# Side chains at the interface of a minibinder and an isochorismatase-like protein

The starting design is a helical minibinder of 76 residues, set against an isochorismatase-like domain-containing protein from Streptomyces. All structures and outcomes here are computed, not measured.

Target: MTEFEPARTAVINIHWQYDIVKPEGAFGPFFAEGVQRHGVIAKNQLLTRAARAAGASVIHIRTAFRPGYTDLVINCPLLALVEERKALLDGTRGADLIEELTPEPGELTITHTRLTGFHGTDLNGILRGKGIDTVVLSGVATDHSVQGTAREAVNHGYRTLIAADACSAANDETHKAALDTFTLLGEIVTTQDVEAAFSR

Starting binder: MTKEEFLAQLPPLQRALFLMLPESYQEAMIENAGKGKHSGRFTRLLGDDYDDPAQIEAAEFLDDYTERYKRRFLGR

Folding the sequences together gives this model.
């Protein structure tokens, strides 16, 4: 039975940005089909509504870069692909969060330039300042930024849950592998499990 | 050939990039494996008379990006 205290819980949405999840976006050819086929946007809407109704925090993670990619450090193929596809330039629609998951007033949006929501950001300080001890992660991609953010949350001492049916990847096998390999570090749950826990 | 046999022929980076493509593109490339006369690793997988522009473009991107990454970031 999934149980947690809403006042000490944050739901963290990862990378619900036009360039990543919409067919017209720079990474749409890789991610949009899986996002649509698995209905994960609707799952994220349910998750955030349940969190808001229960008084849990909702935090939005995006990745974006300055014009000219002056803050992009390319040390791996994934980050090189950002520049190659001309993706995620701050100030463009591509870097913006999609309308279906628009932040409500008072909800934070954290911008990062690496691989996770924690690296180089004030996310940990914000979570601690709010008295958060539990995080529920969702987003794209399961096998990259979701997994990476989840593992850093564990490193920082948070109870970490991944809402598996609210996550998507370009590849179903690596999506499953990321979730399977996380089971010794945290909890794999559904949006229904989280909704039920918030409704108690 | 099987998807497993096809993937085993790809170096790790190219395998990862291939798996990011839409499933229909993956299926088409596997089905046409070894039938083309194109010069690149992925474009070689297309048949001589294959004419789907989107799939040709995806194969060319995989060939071109892999070579650009190696040159720019690995010194090869």
């Amino acid at each position: 039975m999934t149980e947690f205290e809403p006042a000490r819980t944050a739901v963290i949405n990862i990378h619900w940005q036009y360039d990543i999840v919409k067919p017209e976006g720079a990474f749409g050819p890789f991610f949009a089909e899986g996002v649509q086929r698995h209905g994960v946007i609707a799952k994220n809407q349910l998750l955030t509504r349940a969190a808001r109704a229960a008084g849990a925090s909702v935090i939005h993670i995006r990745t974006a870069f300055r014009p000219g990619y002056t803050d992009l450090v390319i040390n791996c193929p994934l980050l090189a692909l950002v520049e190659e596809r001309k993706a995620l330039l701050d100030g463009t629609r591509g870097a913006d969060l999609i309308e279906e998951l628009t932040p409500e007033p008072g909800e934070l949006t954290i911008t990062h330039t690496r691989l996770t929501g924690f690296h180089g950001t004030d996310l940990n300080g914000i979570l601690r300042g709010k008295g958060i001890d539990t995080v529920v992660l969702s987003g794209v991609a399961t096998d990259h930024s979701v997994q990476g953010t989840a593992r850093e949350a564990v490193n920082h001492g948070y109870r970490t849950l991944i809402a598996a049916d609210a996550c998507s990847a370009a590849n179903d096998e690596t999506h499953k592998a990321a979730l399977d390999t996380f089971t010794l570090l945290g909890e794999i749950v559904t949006t229904q499990d989280v909704e039920a826990a918030f409704s108690r | 050939m099987t998807k497993e046999e096809f993937l085993a022929q790809l170096p790790p980076l190219q395998r990862a990039l291939f798996l990011m493509l839409p499933e229909s593109y993956q299926e088409a490339m596997i089905e046409n494996a070894g039938k083309g006369k194109h010069s690149g690793r992925f474009t070689r997988l297309l048949g001589d008379d294959y004419d789907d522009p989107a799939q040709i473009e995806a194969a060319e991107f995989l060939d071109d990006y892999t070579e650009r990454y190696k040159r720019r970031f690995l010194g090869r």

The binder's fifth helix lays Phe61, Tyr65, Tyr69 and Phe73 along the target stretch from Ile74 to Arg85, while its Arg68 and Arg72 form salt bridges with target Glu84 and Glu83. From helix 2, binder Leu13 meets target Pro77, and binder Met20 rests against target Phe30 and Ala170.

Each mutant changes the binder and is compared with the parent sequence, meaning the best design so far.

## Helix 5 and its surroundings

Given p.Leu13Met/p.Tyr65Ser, the binder is predicted to bind worse. Both original residues touch target Pro77, and serine probably cannot replace the tyrosine ring against target Ala80, Leu81 and Glu84. The mutant has no reliable pose to confirm this.

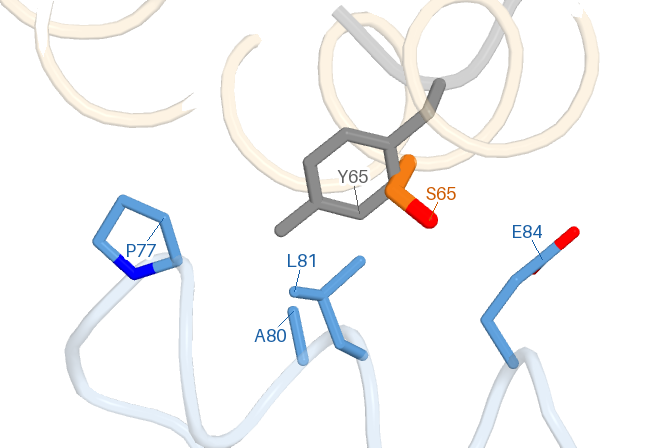
p.Tyr65Ser, with the old side chain gray, the new one orange, and target Pro77, Ala80, Leu81 and Glu84 blue. These views use one predicted model apiece and draw its polar contacts as dashes; only those that persist from model to model count as bonds in the text.

For p.Phe61Met/p.Tyr69Asp, predicted affinity is lower. Placement is uncertain, but two rings disappear, and a charge arrives where binder Tyr69 covered the largely nonpolar target Cys76, Pro77 and Ala80.

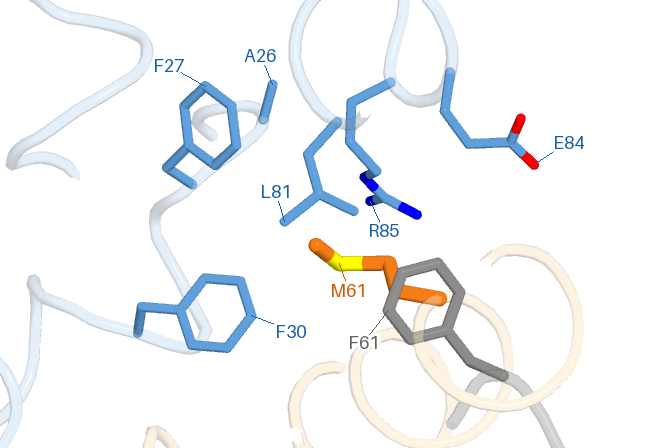
p.Phe61Met beside target Phe30, Leu81, Glu84 and Arg85.

In the p.Met20Leu/p.Phe61Asn/p.Arg68Tyr mutant, modelled recognition is poorer. No dependable pose emerges, and the cost could lie in altered packing on either helix or in losing the salt bridge to target Glu84.

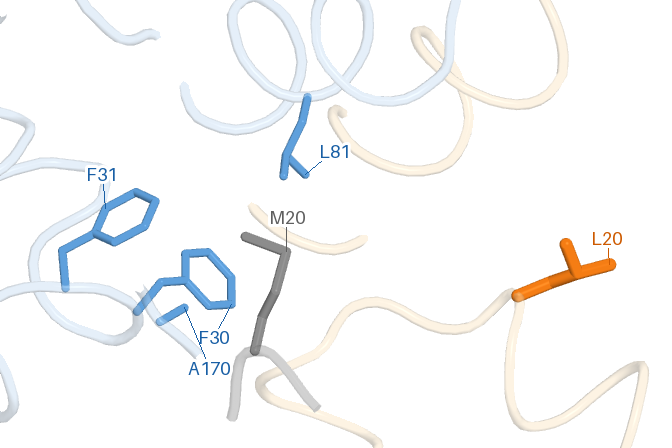
p.Met20Leu overlaid on the parent pose, near target Phe30, Phe31, Leu81 and Ala170.

Binding after p.Leu19Phe/p.Arg68His is tentatively predicted to fall. Binder Leu19 only grazes target Ala170 and Asn171. Histidine, shorter than arginine and mostly neutral, is probably a poor partner for target Glu84, though the new contacts are unresolved.

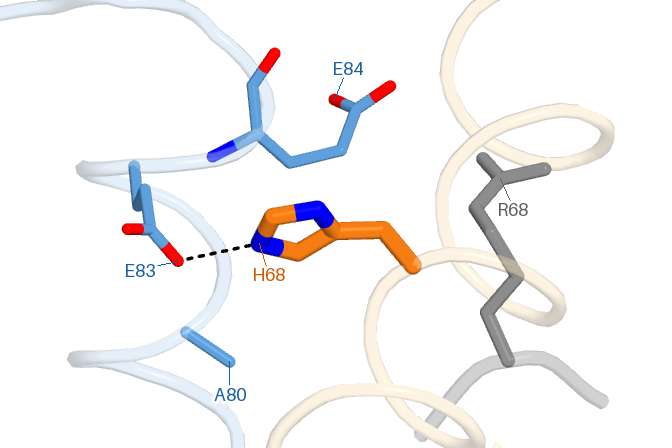
p.Arg68His beside target Ala80, Glu83 and Glu84.

According to the model, p.Leu19Tyr/p.Phe61Pro decreases binding. The mutant cannot be placed reliably, but proline removes the ring lying against target Leu81, Glu84 and Arg85 and may distort helix 5.

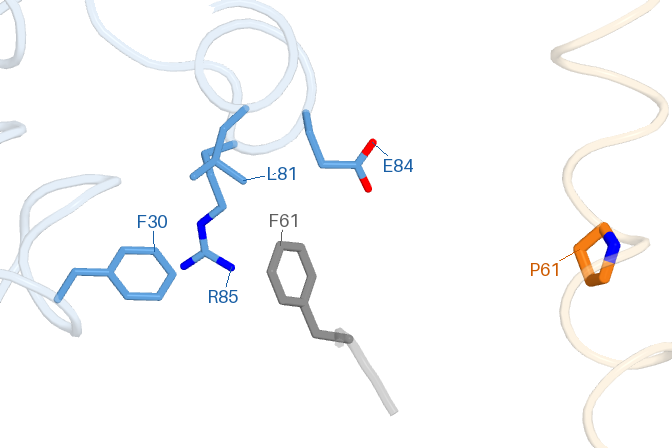
p.Phe61Pro overlaid on the parent pose, near target Phe30, Leu81, Glu84 and Arg85.

The prediction flags p.Leu21Ala/p.Phe61Trp as a possible affinity loss. Binder Leu21 merely brushes target Phe30, and tryptophan may be too bulky at position 61, but no trustworthy pose tests that idea.

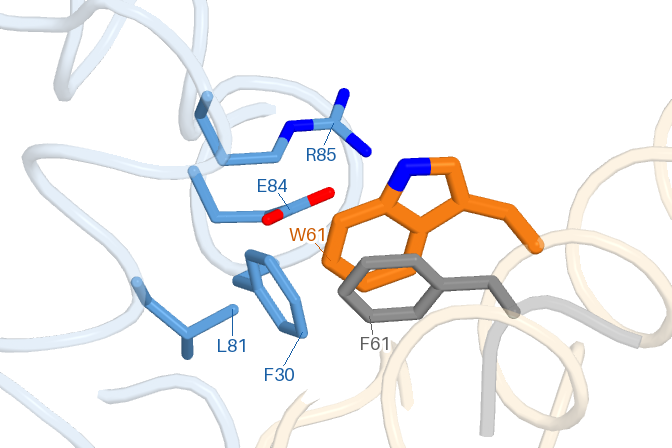
p.Phe61Trp among target Phe30, Leu81, Glu84 and Arg85.

With p.Arg41Ile/p.Ala54Glu, the binder is expected to bind worse. Neither original residue holds a steady target contact and the new pose is uncertain, so contacts do not explain this result.

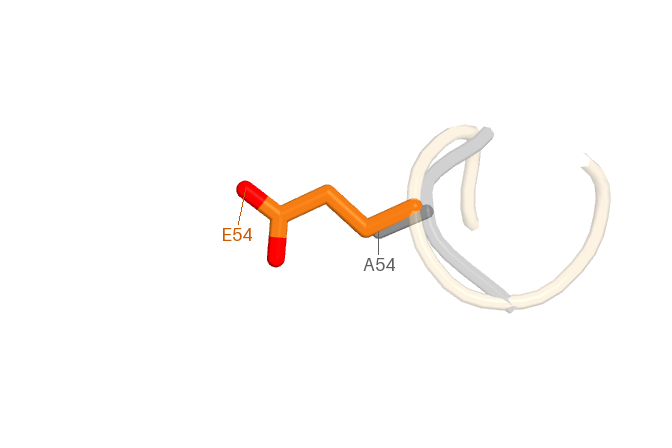
p.Ala54Glu overlaid on the parent pose, with no target residue near enough to draw.

Computed affinity for p.Arg72Leu/p.Phe73Pro is lower. Although the geometry is unsettled, leucine cannot keep the salt bridge to target Glu83, and proline removes the ring touching target Ile74. The starting design remains the parent sequence.

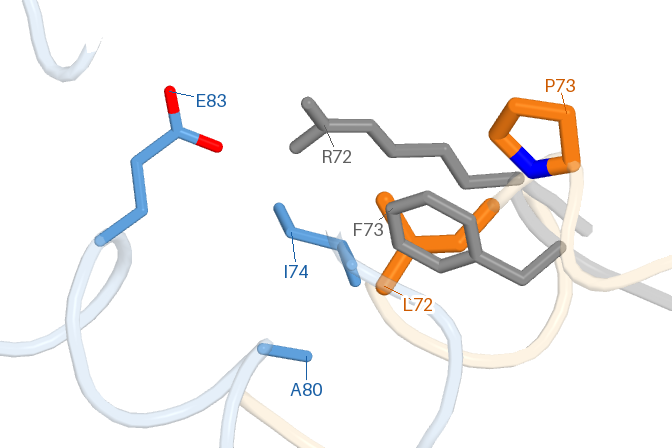
p.Arg72Leu/p.Phe73Pro beside target Ile74, Ala80 and Glu83.

## Around target Phe30 and Asn171

In the p.Glu23Asp/p.Ala58Phe mutant, predicted recognition is better. Neither position had a steady contact before. Binder Phe58 now reaches target Pro29, Phe30 and Arg85, while binder Asp23 sits near the like charge of target Asp172. The added ring seems the likelier source of the gain, and both changes carry forward.

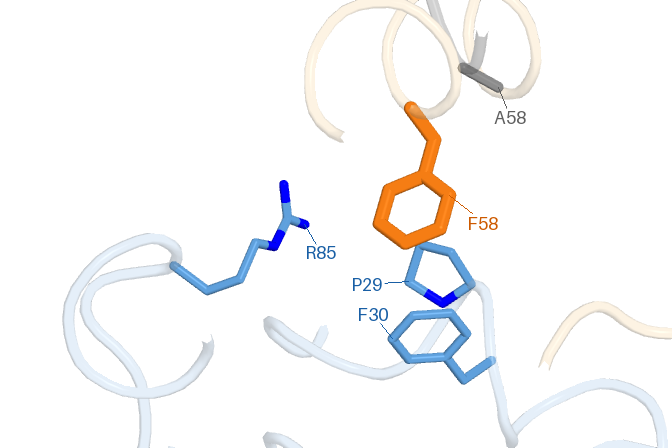
p.Ala58Phe beside target Pro29, Phe30 and Arg85.

Binding after p.Phe58Ala/p.Phe61Trp is predicted to drop sharply. This mutant removes the new ring and enlarges its neighbor, plausibly spoiling adjacent patches of packing, though it yields no clear pose.

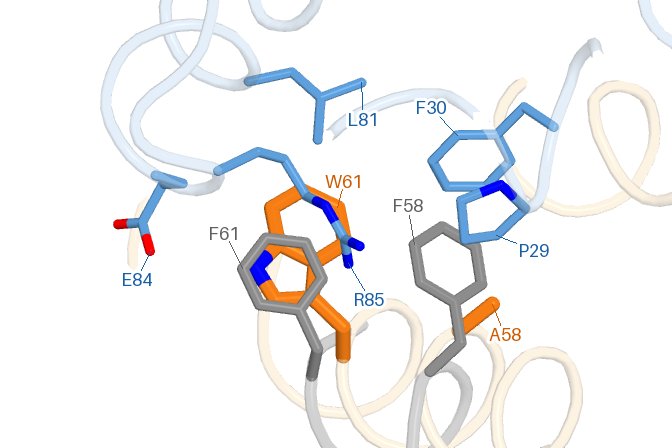
p.Phe58Ala/p.Phe61Trp with target Pro29, Phe30, Leu81, Glu84 and Arg85.

According to the model, p.Leu19Asn/p.Asp23Arg increases binding. Binder position 19 keeps the backbone hydrogen bond it makes to target Asn171 in the parent sequence. Binder Arg23 has no steady contact but removes the like-charge pairing with target Asp172, and binder Met20 gains packing against target Phe31 and Ala170. Either effect could help, and this mutant becomes the parent sequence.

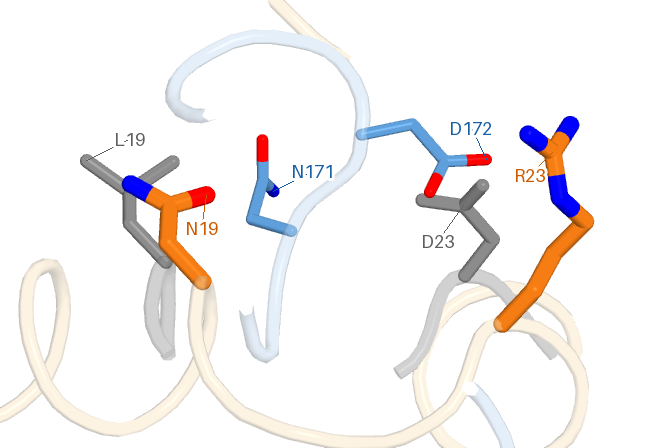
p.Leu19Asn/p.Asp23Arg near target Asn171 and Asp172.

On this background, p.Phe58Ala/p.Phe61Trp is flagged for a large predicted affinity loss. Binder Trp61 touches target Phe30, Leu81 and Glu84, but binder Ala58 loses hold of the target altogether. A larger ring at 61 apparently cannot replace the one at 58.

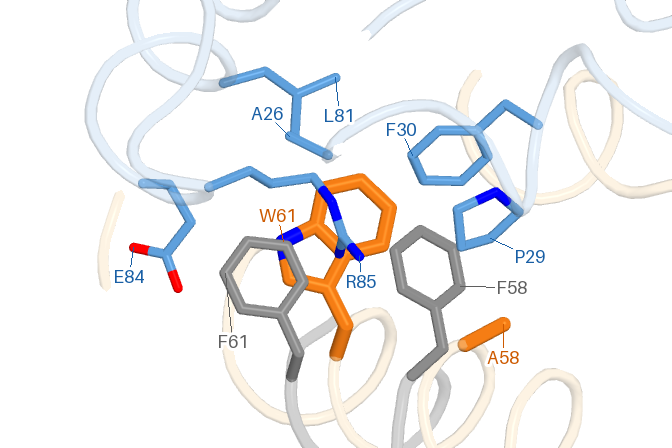
p.Phe58Ala/p.Phe61Trp with target Ala26, Pro29, Phe30, Leu81, Glu84 and Arg85.

Given p.Arg23Asp/p.Tyr25Leu, the binder is expected to bind far better. Binder position 25 still makes no steady contact. Binder Asp23, however, now forms a salt bridge with target Arg37, rests against Asn171 and hydrogen-bonds to the backbone of Asp172, while its own backbone bonds to target Glu33. These interactions may outweigh the negative charges of target Glu33 and Asp172.

Nearby, binder Met20 trades target Ala170 for Leu78 and His144, binder Leu21 trades target Phe30 for a backbone bond to Asn171, and binder Phe58 releases target Arg85. Aspartate lacked this network earlier, so its value probably depends on its neighbors. Both changes are kept.

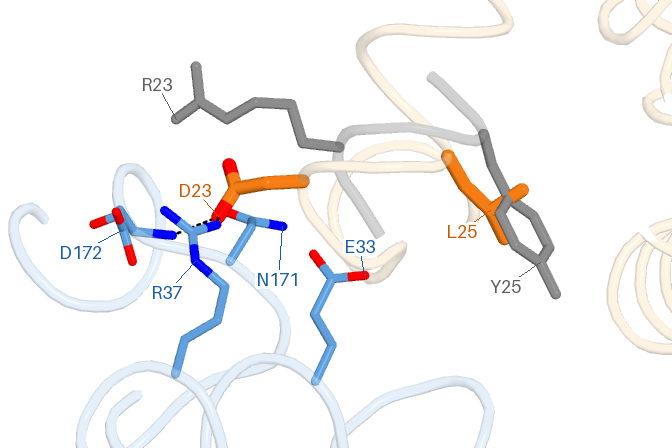
p.Arg23Asp/p.Tyr25Leu near target Glu33, Arg37, Asn171 and Asp172.

For p.Asp23Ala/p.Phe58Ser, computed affinity is far lower. Neither small replacement engages the target, so the polar network and the ring packing vanish together. Binder Met20 also leaves target Leu78 and His144, and binder Pro22 leaves target Glu33.

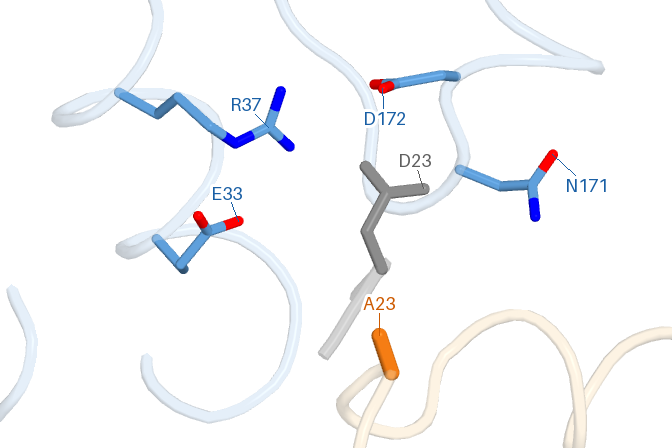
p.Asp23Ala near target Glu33, Arg37, Asn171 and Asp172.

In the p.Asn19Tyr/p.Phe58Leu mutant, modelled recognition is about the same. Binder Leu58 still covers target Pro29 and Phe30, suggesting that nonpolar bulk matters more than aromaticity. Binder Tyr19 keeps the backbone bond and adds target Thr174, while binder Met20 swaps target His144 for Phe27 and Leu81. The parent sequence stays.

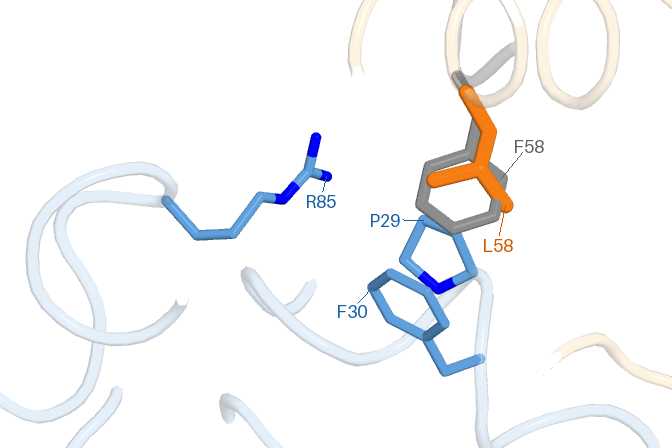
p.Phe58Leu beside target Pro29, Phe30 and Arg85.

## Along the target helix bearing Glu84

Binding after p.Phe61Tyr/p.Leu62Met is predicted to be much reduced. Binder Tyr61 keeps target Leu81 and Arg85 and now hydrogen-bonds to Glu84, while binder position 62 stays against target Phe30. Despite some new contacts elsewhere, binder Leu13 loses target Pro77 and binder Met20 loses target Leu78 and His144. The new hydrogen bond may come at the expense of wider packing.

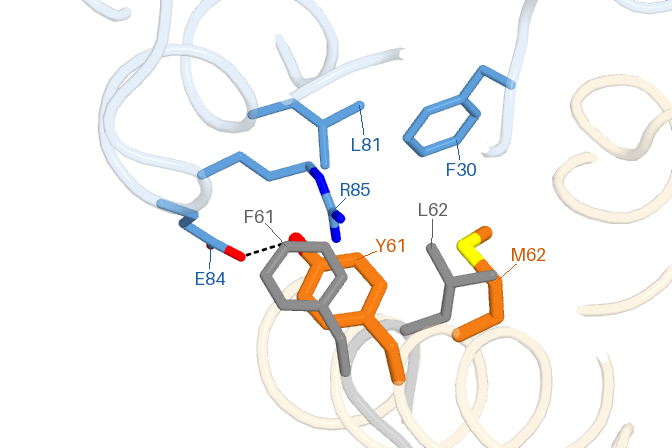
p.Phe61Tyr/p.Leu62Met among target Phe30, Leu81, Glu84 and Arg85.

According to the model, p.Lys3Asn/p.Arg68Thr greatly decreases binding. Binder Asn3 loses lysine's salt bridge to target Glu173, and binder Thr68 touches target Glu84 without pairing its charge. Binder Met20 also slips from target Leu78 and His144, and binder Leu21 from target Asn171, so the charge pairs may help seat the whole binder.

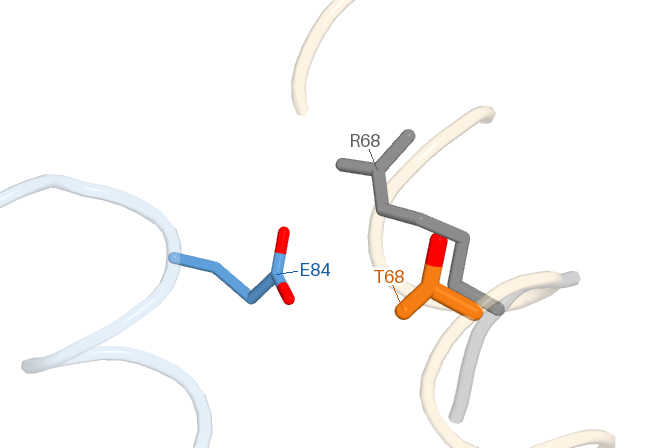
p.Arg68Thr beside target Glu84.

The prediction flags p.Phe6Val/p.Tyr65Phe/p.Arg76Gln as a possible affinity gain. Binder Phe65 replaces tyrosine's hydrogen bond to the target Pro77 backbone with packing, and keeps target Ala80, Leu81 and Glu84. A plain ring may suit this mostly nonpolar patch, though binder positions 6 and 76, without steady contacts before or after, could contribute indirectly. All three changes are kept.

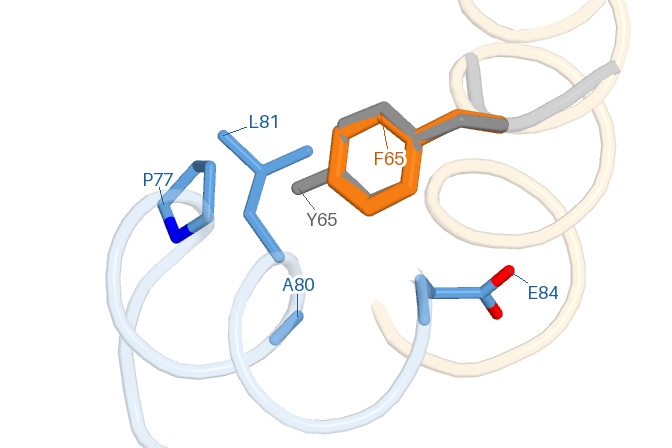
p.Tyr65Phe beside target Pro77, Ala80, Leu81 and Glu84.

## The whole interface

This last mutant is the best of the series, with predicted binding far better than that of the start.

Final binder: MTKEEVLAQLPPLQRALFNMLPDSLQEAMIENAGKGKHSGRFTRLLGDDYDDPAQIEFAEFLDDFTERYKRRFLGQ

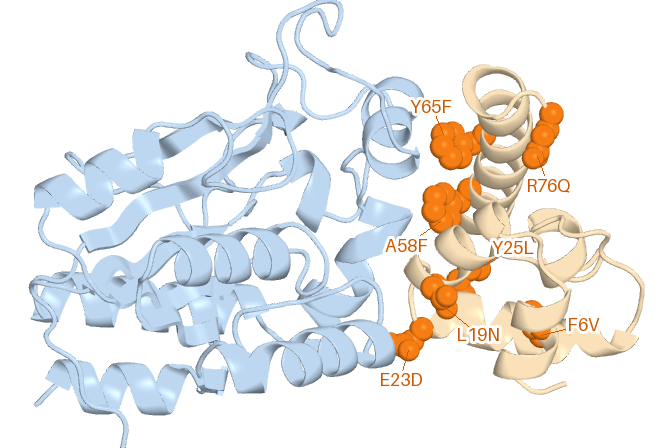
The final complex, with the target pale blue, the binder pale orange and side chains that differ from the start as orange spheres.

The predictions favor a long nonpolar face on binder helix 5: phenylalanine or leucine at 58 against target Pro29 and Phe30, followed by binder Phe61, Phe65, Tyr69 and Phe73. Binder Met20 adds packing around target Phe30, Phe31, Leu78 and His144. Binder Lys3, Arg68 and Arg72 supply positive partners for target Glu173, Glu84 and Glu83. With suitable neighbors, binder Asp23 pairs with target Arg37, while position 19 bonds through its backbone and appears more tolerant.

The predictions disfavor mutants with small residues at 58 or 65, replacements for Phe61, prolines in helix 5 or missing salt bridges. Because the changes come in groups, each single-position preference remains an inference.